# Editing a nanobody against a Streptomyces PqqD family protein

The target is a PqqD family protein from Streptomyces: MTYRLADGVTVAETDGGTVILDLRTGAYRLLNESGAAVLRHLTEHGAQGDAPARAIAELSARHPEAADAIPGDVHLVVRALLEAKVVERS

The starting nanobody, numbered sequentially along its chain: EVQLVESGGGLVQPGGSLRLSCAASGRTFSINAMGWYRQAPGKGRELVAGINAGGGSTGYADSVKGRFTISRDNAKNTLYLQMNSLRPEDTAVYYCAFSGFGILPRREEDYEYWGQGTLVTVSS

Co-folded model of the target and the binder:
Amino acid sequence: MTYRLADGVTVAETDGGTVILDLRTGAYRLLNESGAAVLRHLTEHGAQGDAPARAIAELSARHPEAADAIPGDVHLVVRALLEAKVVERS
Amino acid sequence: EVQLVESGGGLVQPGGSLRLSCAASGRTFSINAMGWYRQAPGKGRELVAGINAGGGSTGYADSVKGRFTISRDNAKNTLYLQMNSLRPEDTAVYYCAFSGFGILPRREEDYEYWGQGTLVTVSS
């Protein structure tokens, strides 16, 4: 399963963190570090394997105290990005 | 930027109940994680409860399990903490915390925005 950033959506790095800018609506959305990591894996061109699984592996290594909850949380993040039309399946 | 305003604190007898509210404004509330922290006099700030964006995943400190309930109303951009069976050791300033869109953080440093706090005093 592959994903791509939707047309009209931009990801920007700022001093306050990573921001999703939706040019279609003018909406802004702040990502925490984990959300940015999920989005990066979903939109990484040329990467192999399942993007949610890569995000789960990275975040579990960074947050061992939350490892049991991370798979469910990552799947919720991916679903929210799809529902907001920030990313789409390709 | 996110702004957080807590309310609902006050003085209550042991065994009583309070409901704290945290109104969030600014960025989209519905796809973020939020939590309640508290700081008793002379102590560090500690986690009380956290809730993910969809409300389906919650976590509680052992000291409040079974007595406190975290919930959220995304239509109102409001986070709640229902506190039942209050004890003197629950006396603290309670803070609302907001993380940007992502997984539910478990550590204080992973929350980016904080309210000013609301005081809860449990005393006879």

All structures and binding effects here are model predictions, so experiments might show something different.

1. With G102->P/R106->F, predicted binding weakens. In the starting binder's CDR3 loop, G102 grazes target N32, S34, G35 and V77, while R106 rests against target A66. The mutant cannot be placed reliably on the target. Proline may restrict a backbone that needs glycine's flexibility, or the lost positive charge may matter. Neither edit is kept.

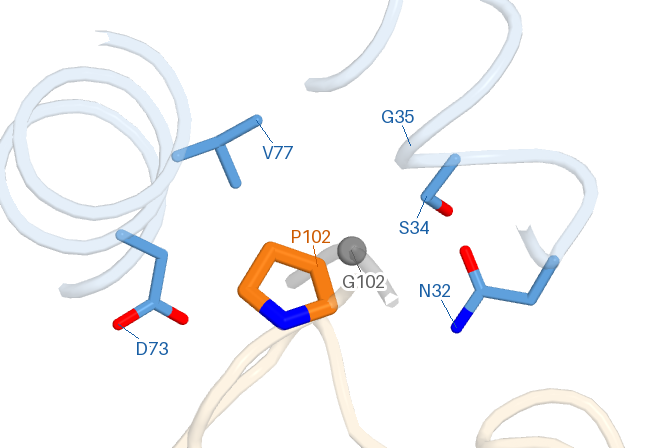
G102->P, with the old residue in gray, the new one in orange, and target N32, S34, G35, D73 and V77 in blue. Only one of the repeated predictions is pictured each time, with dashes for its possible hydrogen bonds; the discussion ignores those that don't recur across predictions.

2. Once R27->Y/L104->F is introduced, the modelled interaction strengthens greatly. In CDR1, tyrosine brushes target Y28 just as arginine did. In CDR3, L104's backbone hydrogen bond to target D73 disappears and F104 finds no lasting partner, but binder N52 and S57 now hydrogen-bond to D73 from CDR2. Binder D110 no longer sits near the like-charged target E65, although binder R107 loses its salt bridge to E65 and binder I103 loses contact with target I70. The benefit may come from this rearrangement, and neither edit can be credited alone. This becomes the best design so far.

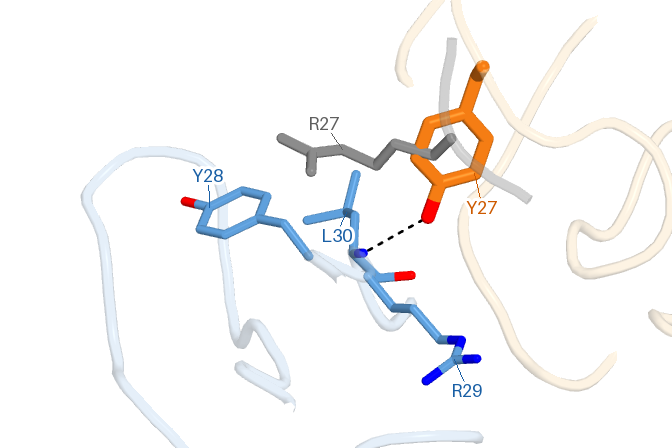
R27->Y beside target Y28, R29 and L30.

3. Y27->F/R106->G on this target: a large predicted impairment. Binder Y27 only skims target Y28, whereas R106 lies against target E65 and A66. The mutant has no dependable binding position. Glycine removes a positive side chain beside an acidic residue and loosens the loop, a plausible cause that this pair does not isolate. Both edits are dropped.

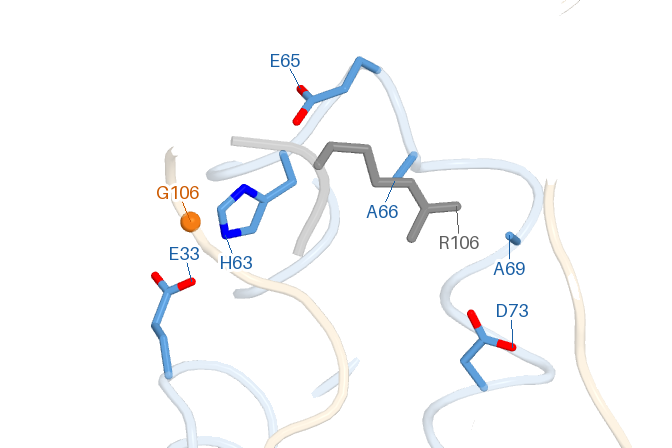
R106->G laid onto the earlier design's pose, near target H63, E65, A66 and A69.

4. The S57->V/I103->D mutant is predicted to be a far worse binder than the best design so far. Binder S57 hydrogen-bonds to target D73, and binder I103 nestles against target S34 and D73 while its backbone bonds to N32 and S34. No trustworthy complex emerges, but both edits are suspect: valine lacks serine's hydroxyl, and aspartate would bring a negative charge close to D73. Neither is retained.

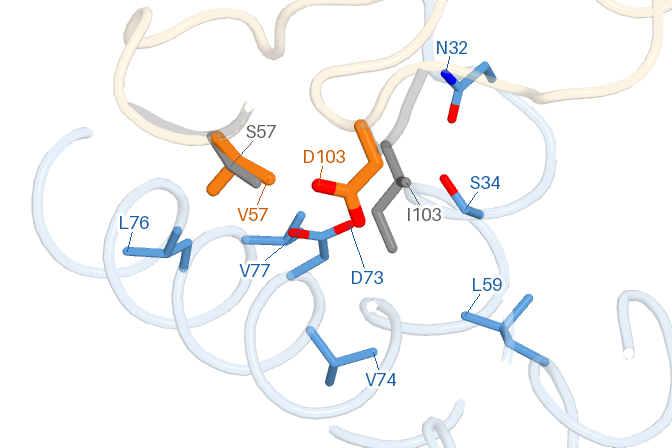
S57->V/I103->D overlaid on the earlier pose, with target N32, S34, D73 and V77.

5. With P105->H, computed binding weakens sharply. This CDR3 proline makes only glancing contact with target N32, and the mutant's placement is uncertain, so contacts do not explain the loss. Proline's ring may help hold the neighboring residues in their binding shape, something histidine cannot do in the same way. P105 stays.

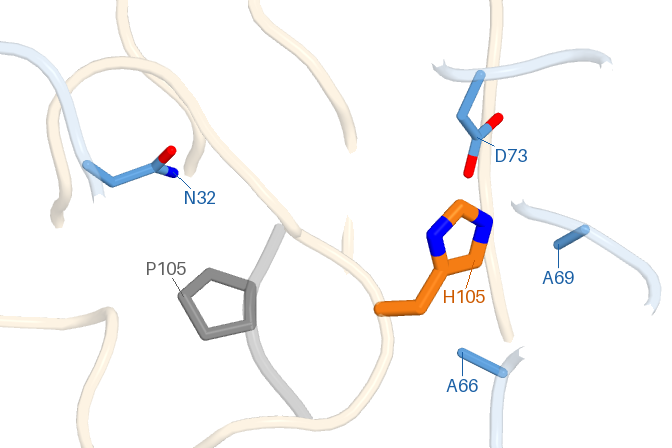
P105->H superimposed on the earlier pose, near target N32, A66, A69 and D73.

6. Once I103->R is introduced, the predicted interaction becomes much weaker. Arginine might seem a natural partner for target D73, which isoleucine touches, yet the mutant yields no convincing complex. A long, charged side chain may fit poorly between target S34 and D73 and disturb the loop's backbone hydrogen bonds. The edit is discarded.

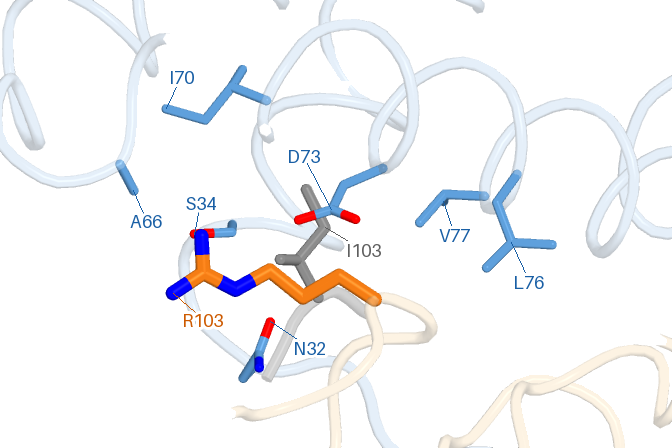
I103->R among target N32, S34, I70, D73 and V77.

7. Y27->F/N52->S on this target: a probable wash in predicted binding. Binder position 27 loses its faint contact with target Y28, and the shorter serine at 52 does not reproduce asparagine's hydrogen bond to target D73. Both contacts look dispensable, which also points toward R106->G as the likelier problem in mutant 3. The best design so far keeps Y27 and N52.

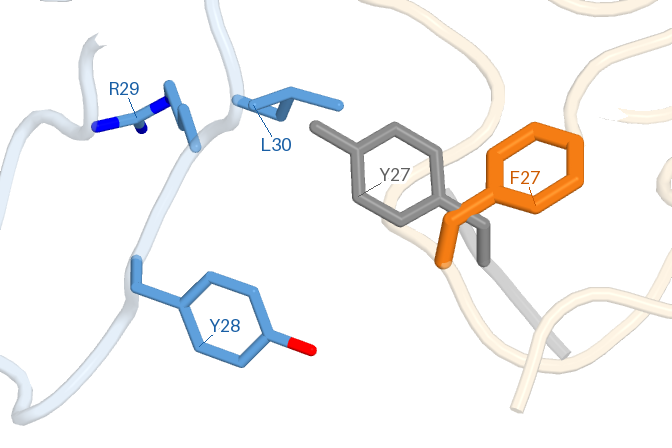
Y27->F alongside target Y28, R29 and L30.

8. The G56->N/D110->N mutant is expected to be a better binder than the best design so far. Neither original residue has a persistent target contact. Afterward, N56 in CDR2 still has none, and N110 in CDR3 just reaches target H63. The contacts explain little, though removing a negative charge could suit a surface carrying target E65 and D73. Both edits are carried forward, with their separate contributions unknown.

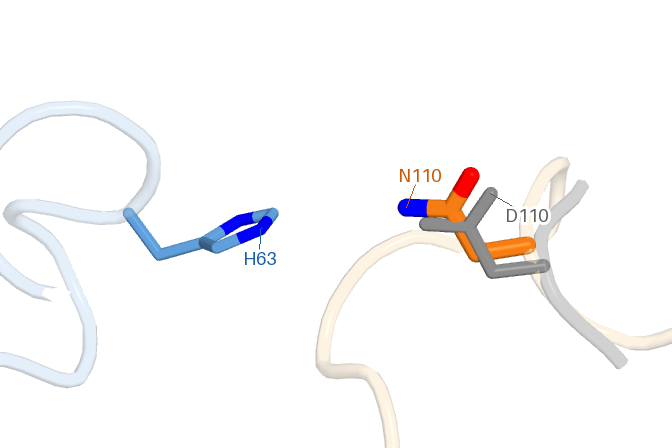
D110->N next to target H63.

9. With S57->K/G102->H, modelled binding falls steeply. Lysine replaces the small serine that hydrogen-bonds to target D73, while histidine adds a ring where glycine passes close to target N32, S34, G35 and V77. The mutant cannot be positioned with confidence. Crowding at either site could outweigh any attraction between lysine and D73. Both edits are set aside.

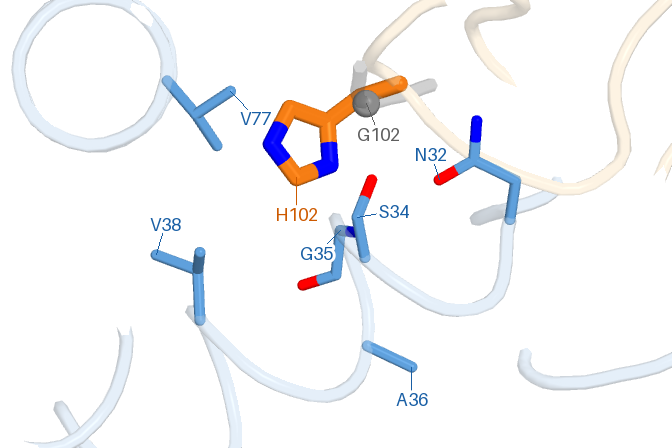
G102->H laid onto the earlier pose, with target N32, S34, G35 and V77.

10. Once I103->H is introduced, the computed interaction weakens severely. Isoleucine's fit against target S34 and D73 gives way to an unresolved binding position. Histidine is flat and polar, and together with the arginine and aspartate results, this suggests that the site prefers a compact, nonpolar side chain despite the acid beside it. I103 remains.

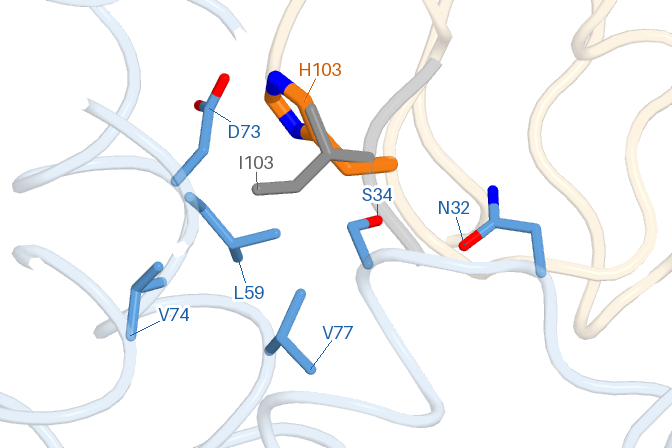
I103->H overlaid on the earlier pose, among target N32, S34, D73 and V77.

11. I31->W/R107->Y on this target: a large predicted loss. In CDR1, I31 touches target R29, while tryptophan also reaches I20, L31 and L81. Nearby, binder Y27 settles against target Y28 and L30, and binder T28 forms a backbone hydrogen bond with target Y28. But R107, whose salt bridge to target E65 is present again in the best design so far, becomes a tyrosine resting on target A66. Binder N52 and S57 lose their bonds to target D73, and binder I103 loses its bond to target N32. The added CDR1 contact apparently cannot repay these polar losses, and neither edit is kept.

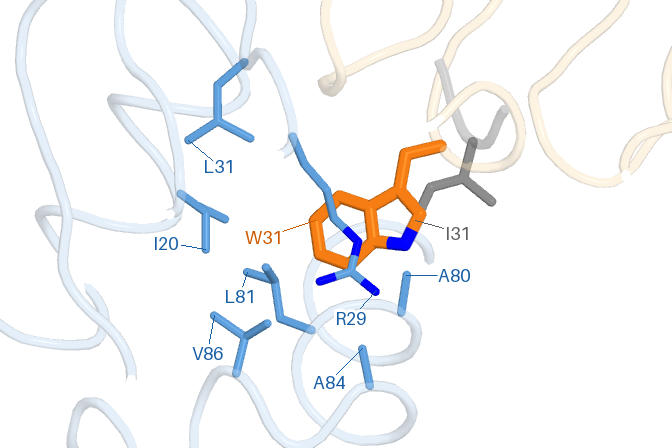
I31->W with target I20, R29, L31 and L81.

12. The I103->L/R106->M mutant is predicted to bind far less well than the best design so far. The original residues lie against target S34 and D73, and against target A66, respectively, and their replacements cannot be located reliably. Leucine stays nonpolar but branches farther from the backbone, while methionine keeps much of arginine's length without its charge. Either difference could matter, and both edits are dropped.

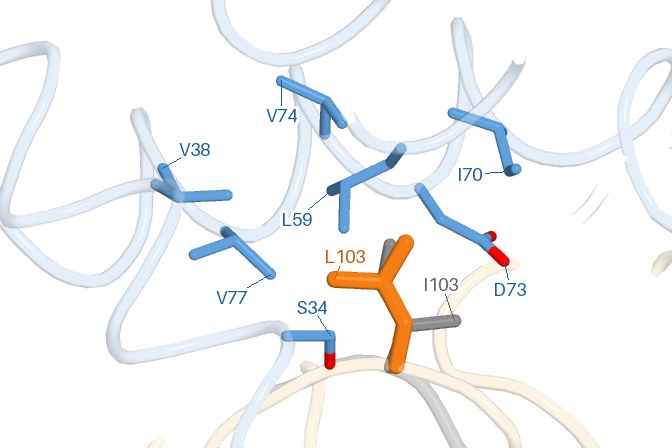
I103->L surrounded by target S34, L59, I70, D73 and V77.

13. With G102->S, predicted binding weakens greatly, and no credible bound arrangement remains. This edit isolates a position that mutants 1 and 9 change only alongside another. Even a small side chain is poorly tolerated, suggesting that there is no room beside target N32, S34, G35 and V77, or that the loop needs a backbone shape favored by glycine. G102 stays.

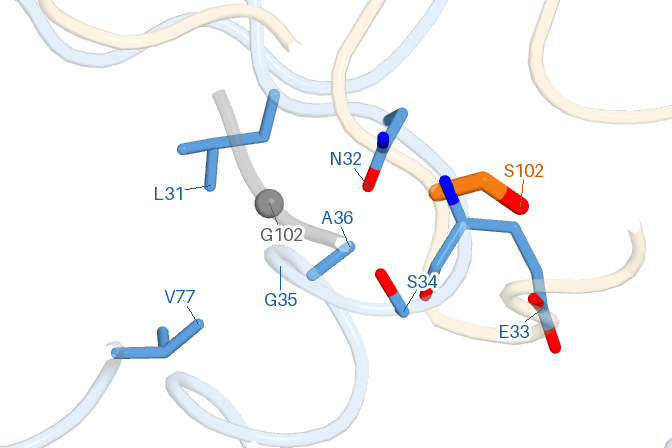
G102->S superimposed on the earlier pose, beside target N32, S34, G35 and V77.

14. Once F101->Y is introduced, the modelled interaction is far weaker. In CDR3, F101 tucks its ring among target L31, V77, A80 and L81, while its backbone hydrogen-bonds to the backbone of target L30 and N32. The mutant has no well-defined placement. Tyrosine adds only a hydroxyl, but burying that polar group in a hydrophobic pocket is probably costly. The edit is rejected.

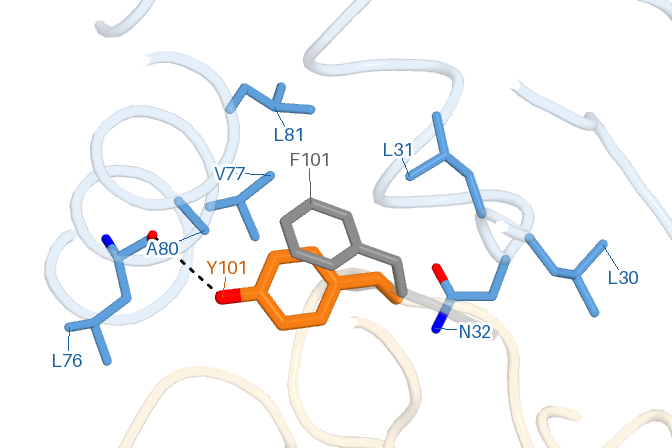
F101->Y among target L31, V77, A80 and L81.

15. F29->Y on this target: a predicted improvement. In CDR1, F29 leans on target Y28 and R29, whereas tyrosine makes no sustained target contact. Elsewhere, binder Y27 now rests against target Y28 and binder N56 against target L76, while binder N52 gives up its bond to target D73. The benefit seems indirect, perhaps a shift in how the loops sit. This becomes the best design so far.

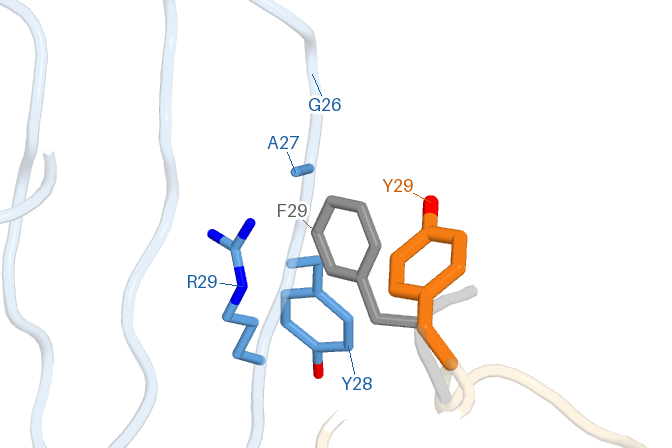
F29->Y near target G26, A27, Y28 and R29.

16. The N56->V mutant is computed to be a much worse binder than the best design so far. Asparagine lies against target L76, but valine, though more hydrophobic, fails to hold that contact. Binder F101 also loses touch with target V77, and the return of binder N52's bond to target D73 does not compensate. Position 56 began as glycine, and both glycine and asparagine tolerate turn shapes that valine resists, so backbone strain is a possible cause. N56 stays.

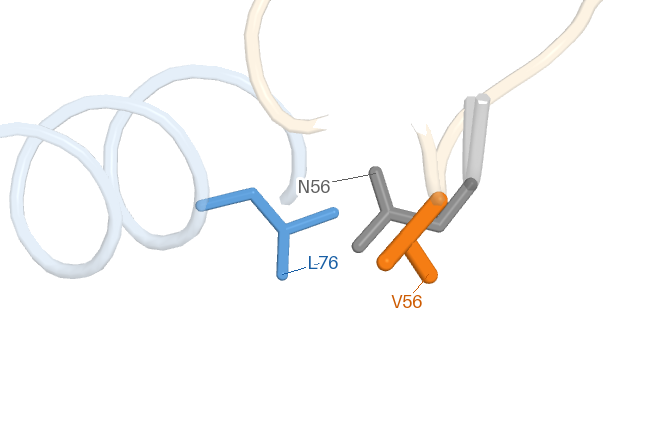
N56->V beside target L76.

The best design overall is mutant 15, which carries R27->Y/F29->Y/G56->N/L104->F/D110->N. It is predicted to bind far better than the starting nanobody, and its interface is modelled with confidence.

Its sequence: EVQLVESGGGLVQPGGSLRLSCAASGYTYSINAMGWYRQAPGKGRELVAGINAGGNSTGYADSVKGRFTISRDNAKNTLYLQMNSLRPEDTAVYYCAFSGFGIFPRREENYEYWGQGTLVTVSS

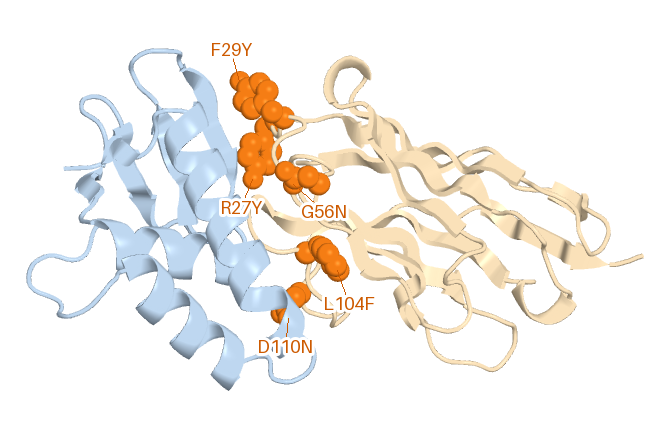
The whole final complex, with the target in pale blue, the binder in pale orange, and side chains that differ from the start as orange spheres.

What does this target want from a binder? The predictions favor an intact CDR3 core. Binder S99 and the backbone of G100, F101 and I103 hydrogen-bond to target N32, with further backbone bonds to target L30 and S34. This core does best with phenylalanine at 101 for the hydrophobic pocket, glycine at 102 for the close approach, isoleucine at 103, and proline at 105, probably for loop shape.

Around that core, the predictions favor a small hydrogen-bond donor at binder 57 for target D73, and arginines at 106 and 107 beside target A66 and E65, although these positions are only tested in paired edits. Binder Y27, I31 and N56 add contacts with target Y28, R29 and L76, respectively. Tyrosine at 29 helps without a lasting contact of its own, while F104 and a neutral N110 each belong to a favorable pair.

The predictions argue against a hydroxyl on the ring at 101, a side chain at 102, polar or charged residues at 103, histidine at 105, valine at 56, and trading polar bonds for extra aromatic contact. The computed gains come from edits around the core that leave its anchoring residues in place.